Designing an antibody Fv against a Paraburkholderia OB-fold protein

The target is an OB-fold nucleic acid binding domain-containing protein from Paraburkholderia, and the sequence used here may be one domain of it.

Target sequence: MIVLSSDEVVLRLEHIAREEGRHTFISGRLRVDAEYVGDMGQVYFRVNGVGALRNAVIRAIDEARLNQTMMV

The binder is an antibody Fv, with variable domains VH and VL.

Starting design: VH: QVQLQQPGTDLVKPGASVKLSCKASGYTFTDSFMHWVKQRPGQGLEWIGNIDPRDGFVNQNEKFKNKATLTVDKSSSTAYMHLSSLTSEDSAVYYCAIRLGLALYWGQGTTLTVSS VL: DIVMTQSQKFMSTSVGDRVSVTCKASQNVGDIVAWYQQKPGQSPKALIYSASSRLSGVPDRFTGSGSGTDFTLTISDVQSEDLTEYFCEQDYSAPVTFGGGTKLEIK

In silico complex, binder last:
């Protein structure tokens, strides 16, 4: 079974949000929303509705994976 | 144009409960968590929590977990906050707010007065 | 909880002056800081997001700066309508927290 690293999950979130405007990753109690902000030309992340930098998102996904069945 | 409509005032007695409403318009209701913030004079702003309008998932400041219950009604694009066991310390202005882009857009606030 | 500290509760200034409101986070919050203006009897109005980005319709005399733990809102050429209260906010980690506010007053 091939499992994406948490960094790879974030790259996919970013890519999909850039193409579709937004995308969400859910793992247990973790909700990561990625949103493309056209005024800034960038994708921004929220962890459970609160802003987060990329490295914090990666850490949040890592922590969620340690506590539950791994998902992609 | 984004709008978060809140009733202006509510007056209640100690020990009672109240349900505050926040009707959203001008954006897709399910695109942003709804945040609730308390403001007392001289006490500043306190984040109560937020709710994911997609399925009602709540993140709540532990300070408020036995005080406030957050819900949404997707069909009416309305968020609710239920406050229980009211005391004078619950007298405050309560805002709903959403984050579009990277800053909060605030409702007008409901001034709650808990008076014996 | 991340504490956002605005050490000056009141600041005296005059119309036409340059004033800086400071905000210090108790830990690194990157640049996920916003600034709000609140006039008496009104809800907060967003001025700055991402520490330095001005919202549409906000006059260019408002500038934000800083990252990590130290943040500043600078108002150049202060106008009479600017003599009100300003709050910082971190949106880096739950619970979301706000500075205690700084009220600008006429000197």
């Amino acid at each position: 079974m091939i499992v994406l690293s948490s960094d790879e999950v974030v790259l996919r979130l970013e890519h999909i949000a850039r193409e579709e405007g937004r995308h969400t990753f859910i793992s247990g109690r973790l909700r990561v929303d990625a949103e493309y902000v056209g005024d800034m030309g960038q994708v921004y992340f929220r962890v459970n509705g609160v802003g987060a930098l990329r490295n914090a998102v990666i850490r949040a996904i890592d922590e969620a994976r340690l506590n539950q069945t791994m998902m992609v | 144009q984004v709008q978060l409509q809140q009733p202006g005032t509510d007056l209640v007695k100690p020990g009672a409960s109240v349900k505050l409403s926040c009707k959203a318009s001008g954006y897709t209701f399910t695109d942003s968590f709804m945040h609730w913030v308390k403001q007392r004079p001289g006490q500043g702003l306190e984040w109560i929590g937020n709710i994911d309008p997609r399925d009602g998932f709540v993140n709540q400041n532990e300070k408020f977990k036995n005080k406030a219950t957050l819900t949404v009604d997707k069909s009416s694009s309305t968020a609710y906050m239920h406050l229980s066991s009211l005391t004078s310390e619950d007298s405050a202005v309560y805002y709903c707010a959403i984050r579009l882009g990277l800053a909060l857009y605030w409702g007008q606030g409901t001034t709650l007065t808990v008076s014996s | 909880d991340i504490v956002m500290t605005q050490s000056q509760k009141f600041m005296s200034t005059s119309v036409g002056d340059r004033v800086s409101v400071t905000c210090k986070a108790s830990q690194n919050v990157g640049d996920i800081v916003a600034w709000y203006q609140q006039k008496p009897g009104q809800s907060p109005k967003a001025l700055i997001y991402s520490a330095s980005s001005r919202l549409s319709g906000v006059p260019d005399r408002f500038t934000g700066s800083g990252s990590g733990t130290d943040f500043t809102l600078t108002i150049s050429d202060v106008q009479s309508e600017d003599l009100t209260e300003y709050f910082c906010e971190q949106d880096y980690s739950a619970p979301v927290t706000f500075g205690g506010g700084t009220k600008l007053e006429i000197k």

Numbering runs sequentially along each chain rather than following an antibody scheme. Binder residues carry the prefix VH or VL, and residues without a prefix belong to the target. Every structure and binding effect described here is a computed prediction, not a measurement.

The site includes strand residues R31, V37, Q42, Y44, F45 and R46, along with loop residues R29, D39, M40 and the stretch from N48 to L53. At the start, VH D52 and VH D55 form salt bridges with R31, VH F33 lies against N48 and G49, and VH N50 and VH N59 hydrogen-bond to the N48 backbone. VL D91 hydrogen-bonds to the G51 backbone, while VL A94 and VL V96 rest on V50.

Each candidate is made from the template, meaning the best design so far, and compared with it. Edits carry forward only when a candidate becomes the template.

The first candidate is VH L100→N + VL I32→Y, and predicted binding is weaker. VH L100, in CDR-H3, has no stable contact to lose, while VL I32, in CDR-L1, rests against L53. The candidate cannot be placed on the target with confidence, so there are no new contacts to explain the result. The starting design remains the template.

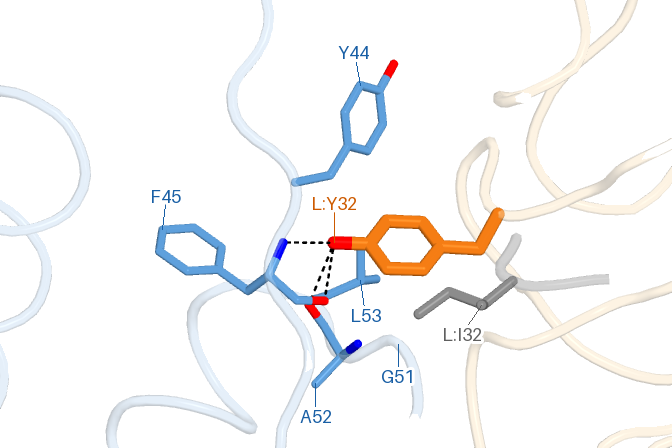
VL I32→Y beside target Y44, F45 and G51 to L53, with the old side chain gray, the new one orange and target residues blue, as in all the close-ups. Only one of the repeated predictions is pictured each time, with dashes for its possible hydrogen bonds; the discussion ignores those that don't recur across predictions.

With VL I32→Y + VL Y92→S, predicted binding is stronger. Where isoleucine touched only L53, VL Y32 lies against Y44, G51, A52 and L53 and hydrogen-bonds to the backbones of F45 and A52. Tyrosine suits such a spot because it offers both a broad ring and a polar tip. In CDR-L3, VL S92 only grazes the loop where the old ring leaned on L53, and VL D91 loses its packing on V50. The small serine may make room for the new tyrosine, though neither edit is tested alone. This candidate becomes the template.

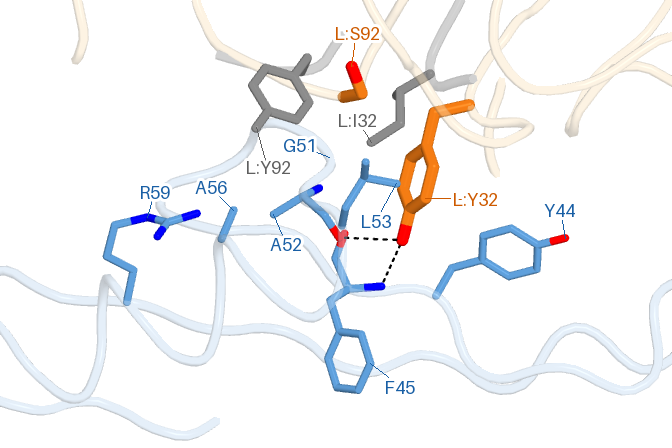
VL I32→Y + VL Y92→S, with target Y44, F45, G51 to L53, A56 and R59.

VH D52→W + VL A94→M is expected to hurt greatly. The first edit removes a CDR-H2 salt bridge to R31, and the second puts a long side chain where a methyl group meets V50. No reliable pose emerges. Lost charge pairing and crowding are both plausible causes.

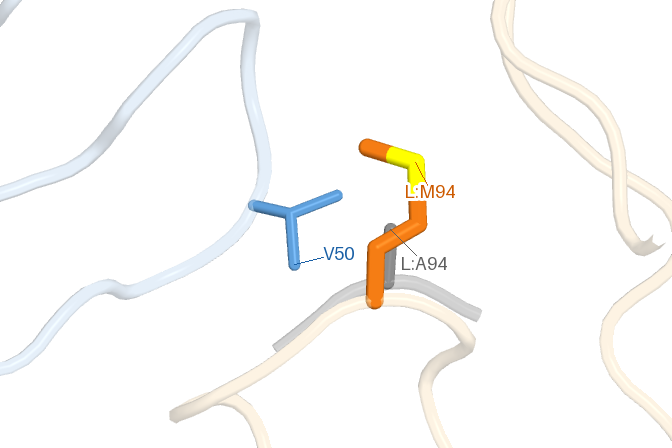
VL A94→M next to target V50.

VL D31→I + VL S93→R is far inferior by the score. In the template, VL D31 touches and hydrogen-bonds to Y44, and VL S93 sits at the edge of V50 and G51. Isoleucine has no side-chain group for that bond, and arginine brings bulk and charge toward an uncharged loop. These remain possibilities, since the modelled complex is too uncertain to read.

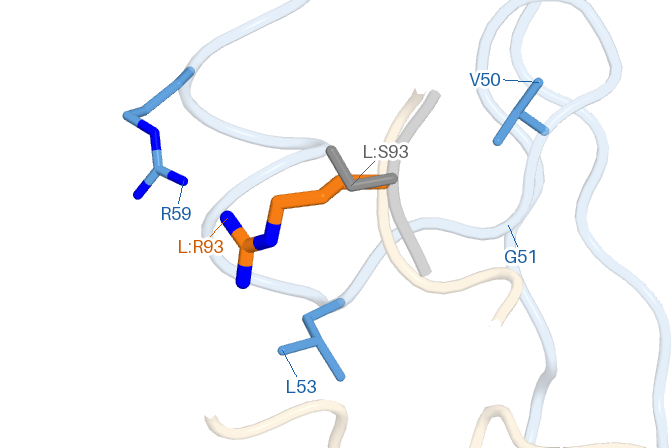
VL S93→R with target V50, G51, L53 and R59.

For VH D52→Q + VH D55→S, predicted binding is sharply reduced. Both aspartates pair with R31, and their replacements are polar but neutral. The Fv finds no dependable placement, which suggests that negative charge matters in this part of CDR-H2, although the two positions cannot be separated.

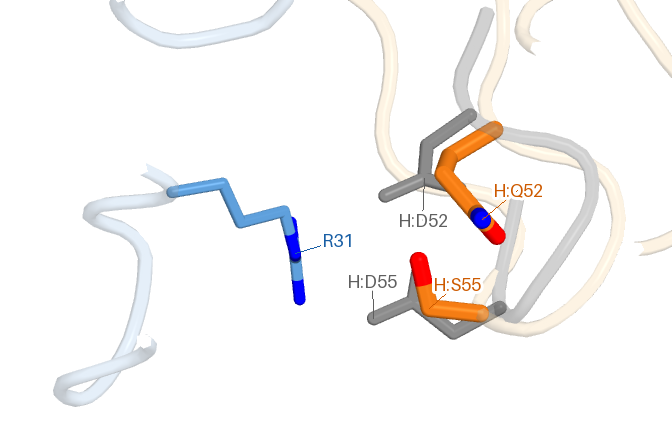
VH D52→Q + VH D55→S near target R31, overlaid on the template's pose.

VL S50→K + VL S92→A gives much weaker predicted binding. VL S50, in CDR-L2, fits against M40 and Y44. Lysine gives up those contacts for a hydrogen bond to Q42, and the pose shifts. VL A92 brushes the same residues as the serine did, so suspicion falls mainly on the lysine, which may be too long for this position.

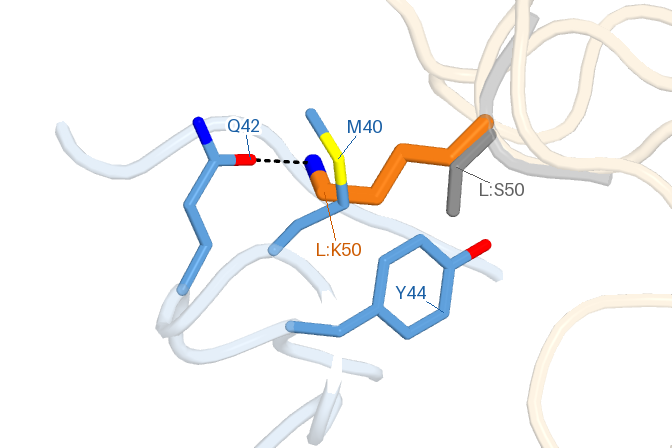
VL S50→K among target M40, Q42 and Y44.

Next comes VH L100→N + VH G101→N, which is superior by the score. Neither asparagine holds a lasting contact with the target, and the backbone hydrogen bond from VH G101 to R46 disappears. The gains lie elsewhere: VH F33 and VH R54 now pack against R31, and VL D31 adds a hydrogen bond to Q42. An altered CDR-H3 may let the Fv settle differently, but the local contacts do not explain the result. Both edits enter the template.

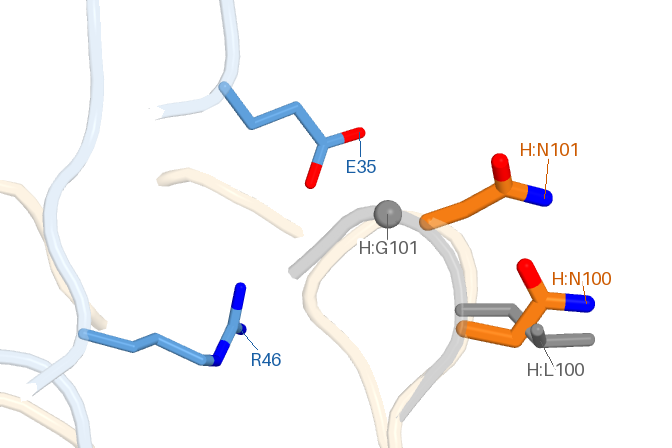
VH L100→N + VH G101→N, with target E35 and R46.

VL S53→Y + VL D91→A is expected to hurt badly. VL S53 only skims D39 and M40, whereas VL D91 holds the G51 backbone through both its main chain and its side chain. Alanine cannot supply the side-chain bond, and tyrosine adds considerable bulk to CDR-L2. Without a trustworthy pose, either could be responsible.

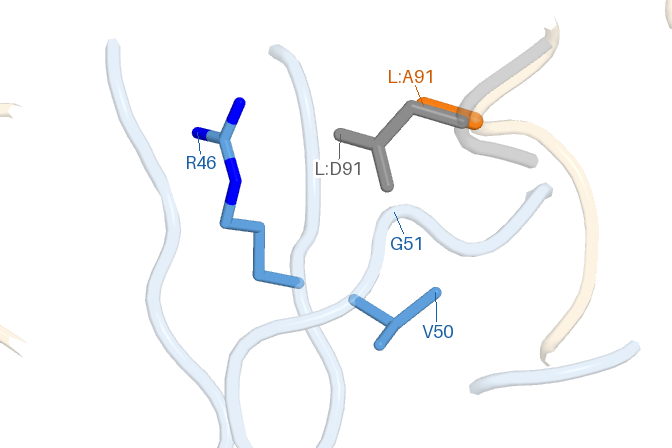
VL D91→A by target R46, V50 and G51, overlaid on the template's pose.

Under VH F57→R + VL Y32→M, predicted binding falls steeply. The ring of VH F57 lies against R29, while the arginine replacing it finds no regular partner and may be repelled by the target's arginines. VL M32 keeps none of the tyrosine's contacts and touches H15 instead, because the Fv adopts a different pose. Removing an aromatic contact from each domain probably leaves too little to hold the original arrangement.

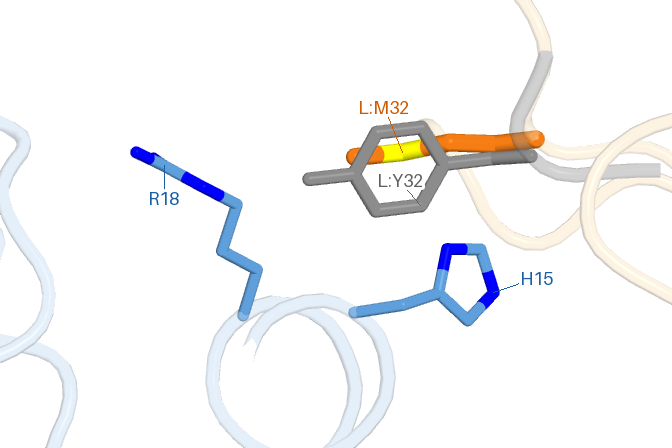
VL Y32→M with target H15 and R18, the template overlaid on the candidate's pose.

The candidate VL S53→P + VL D91→E scores as far inferior. Locally it looks attractive: proline packs against D39 and M40, and the longer glutamate reaches R46 for a salt bridge and Y44 for a hydrogen bond. However, only the main-chain bond to G51 survives from the aspartate's pair. VL D31 also lets go of Y44 and VH F33 loses its packing on R31, although VH D31 gains a backbone bond there. The new contacts may cost more than they return, and proline may strain CDR-L2.

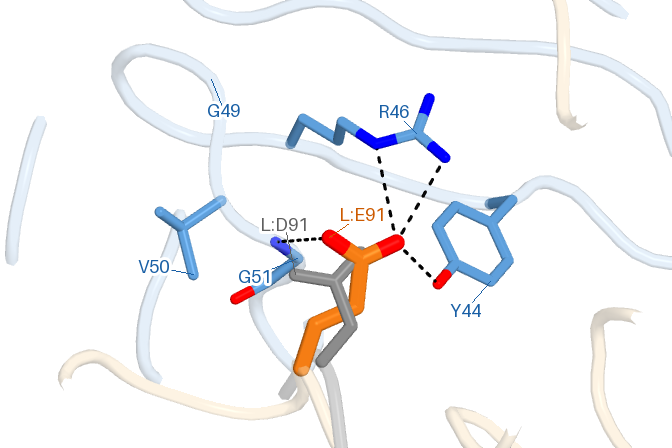
VL D91→E with target Y44, R46 and G49 to G51.

With VH R54→F + VL S52→K, predicted binding is much weaker. VH R54 packs against R31 despite their like charges, so replacing it might seem sensible. Yet the Fv takes up another pose, with VH F54 on R12 and I16, and VL K52 lacks even the serine's faint contact with M40. An exposed phenylalanine may favor a competing surface, but the lysine's share is unknown.

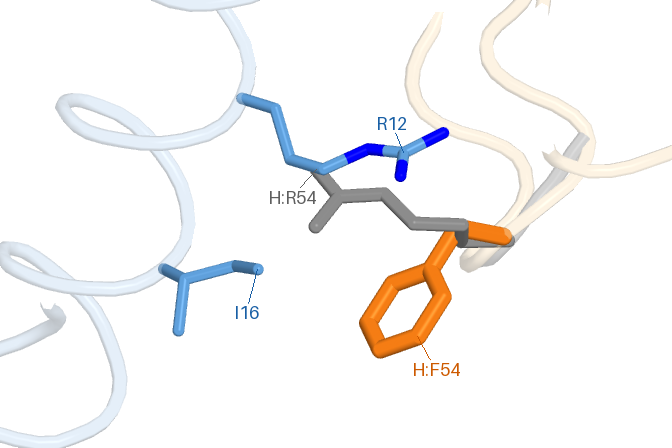
VH R54→F with target R12 and I16, the template overlaid on the candidate's pose.

VL Y49→G + VL S53→D is expected to hurt. The framework residue VL Y49 hydrogen-bonds to D39, and glycine leaves that partner unattended. VL D53 packs on M40 but sets a negative charge close to D39, a likely repulsion. Nearby, VL D31 loses its bond to Q42, and VL S50 loses both its packing on M40 and its bond to Y44.

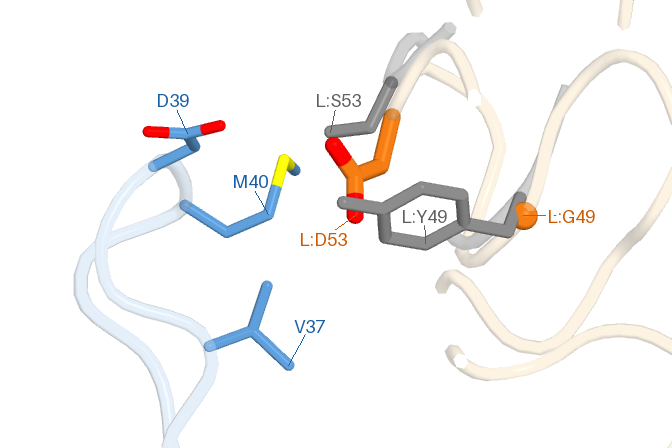
VL Y49→G + VL S53→D beside target V37, D39 and M40.

VH H35→S + VL Y32→V greatly reduces predicted binding. VH H35, in CDR-H1, has only a glancing contact with G49, and serine has none. VL V32 touches just L53, as the original isoleucine did, and cannot make the tyrosine's backbone bonds. The pose shifts: VH F33 moves from R31 and N48 to D33 and R46, and VH W47 leaves V50. Losing the tyrosine is the likelier cause, though the histidine may also support the loops around it.

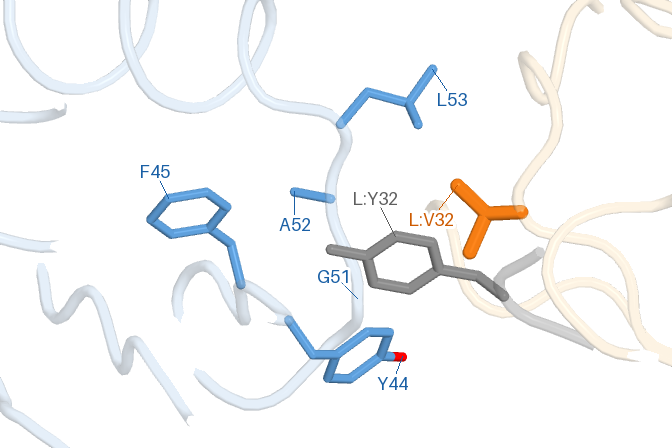
VL Y32→V with target Y44, F45 and G51 to L53.

VH L102→I + VL Y49→V is inferior by the score. In CDR-H3, leucine spans V37 and Y44, but isoleucine, which branches closer to the backbone, reaches only V37. Valine cannot hydrogen-bond to D39. VL D91 picks up bonds to Y44 while VL D31 loses its hold there, and VL S50 comes off M40. Side-chain shape seems to matter here as well as hydrophobicity.

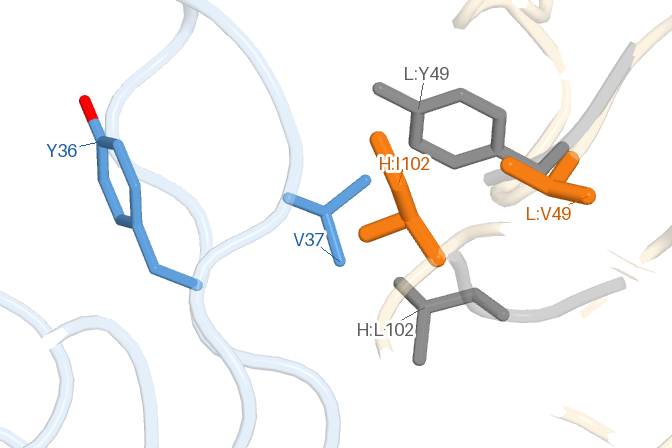
VH L102→I + VL Y49→V with target Y36 and V37, the template overlaid on the candidate's pose.

For VL S52→D + VL S93→P, predicted binding drops a long way. In this template VL S93 shares a main-chain hydrogen bond with G51. Proline, which lacks an amide hydrogen and restricts the backbone, makes no such bond and only skims V50 and G51. VL D52 loses a marginal contact with M40. A new bond from VL S92 to the L53 backbone apparently cannot offset these changes, along with the loss of the VL D31 bond to Q42 and the VL S50 packing on Y44.

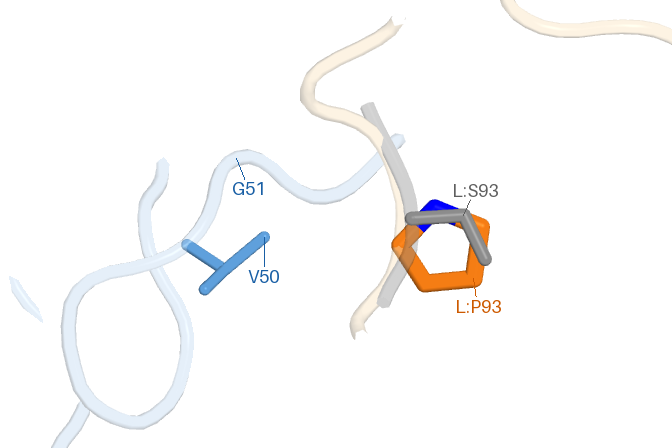
VL S93→P next to target V50 and G51.

VH D52→P + VH D55→M is expected to do severe harm. By now these aspartates make only slight contact with R31 and R29 respectively, yet replacing them again leaves no credible pose. They may offset the positive charge of the target's arginines and VH R54 from a distance, or help shape CDR-H2.

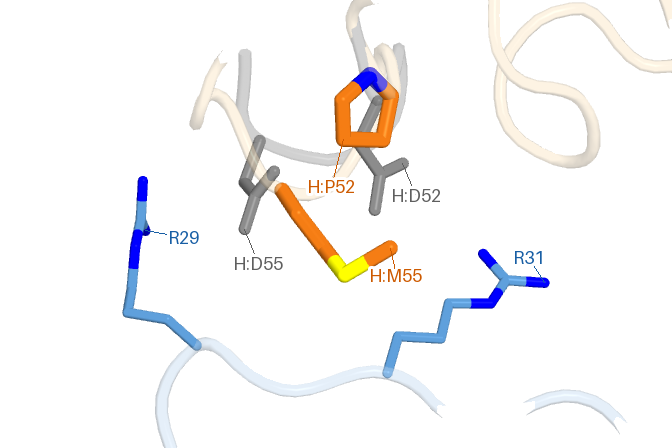
VH D52→P + VH D55→M near target R29 and R31, overlaid on the template's pose.

VL Y49→T + VL D91→G yields far weaker predicted binding. The hydrogen bonds to D39 and G51 vanish, neither new residue keeps a stable contact, and the Fv sits in a different pose. Threonine has a hydroxyl but probably lacks the reach of tyrosine, while glycine removes the carboxylate and may loosen CDR-L3.

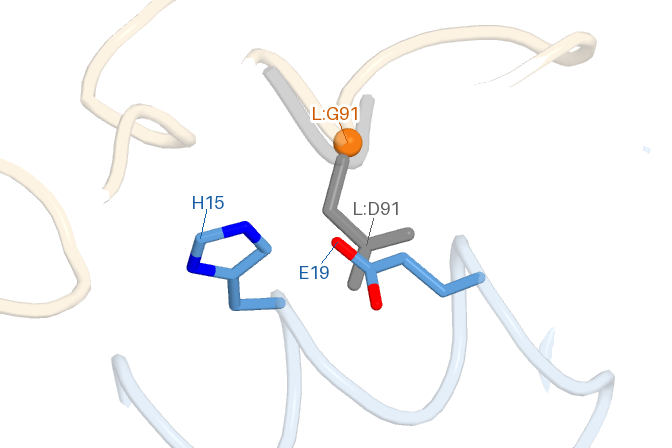
VL D91→G with target H15 and E19, the template overlaid on the candidate's pose.

The best design overall is the template carrying VH L100→N + VH G101→N + VL I32→Y + VL Y92→S. Its predicted binding is much stronger than the starting design's, and its interface is modelled with confidence. It contains both edits of the first candidate, which scored below the start, so an edit's value can depend on its company.

Final design: VH: QVQLQQPGTDLVKPGASVKLSCKASGYTFTDSFMHWVKQRPGQGLEWIGNIDPRDGFVNQNEKFKNKATLTVDKSSSTAYMHLSSLTSEDSAVYYCAIRNNLALYWGQGTTLTVSS VL: DIVMTQSQKFMSTSVGDRVSVTCKASQNVGDYVAWYQQKPGQSPKALIYSASSRLSGVPDRFTGSGSGTDFTLTISDVQSEDLTEYFCEQDSSAPVTFGGGTKLEIK

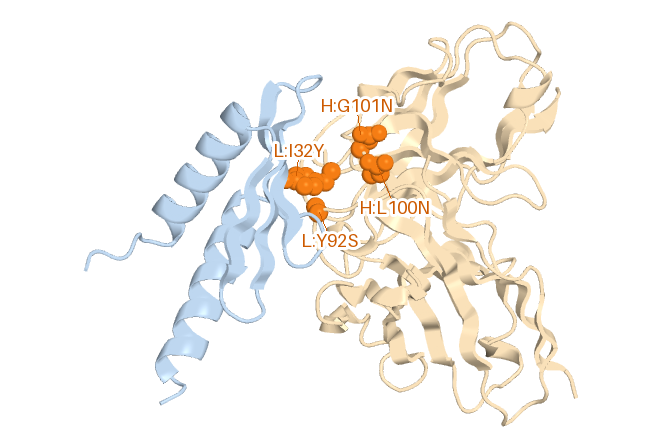
The whole final complex, with the target pale blue, the binder pale orange and the side chains that differ from the start as orange spheres.

What the predictions favor is a close fit to Y44 and the loop from N48 to L53, with hydrogen bonds to the target's backbone. Since all edits came in pairs, the preferences at single positions are inferences. Tyrosine at VL 32, accompanied by serine at VL 92, covers this region best. Aspartate at VL 91 and serine at VL 93 hold G51, and VH N50 and VH N59 hold N48, while VL A94, VL V96 and VH W47 give V50 a nonpolar surround.

Along the neighboring strands, the models favor aspartate at VL 31 for Q42 and Y44, a small serine at VL 50, leucine at VH 102 for V37 and Y44, and tyrosine at VL 49 for D39. Facing R29 and R31, they favor the rings of VH F33 and VH F57, with VH R54 and the aspartates at VH 52 and VH 55 retained. Asparagines at VH 100 and VH 101 are favored together, despite making no stable contact.

The changes to avoid, on these predictions, are stripping the acids from CDR-H2, adding bulk or charge to the CDR-L2 serines, placing long side chains or proline against V50 and G51, and trading established backbone hydrogen bonds on that loop for a new salt bridge.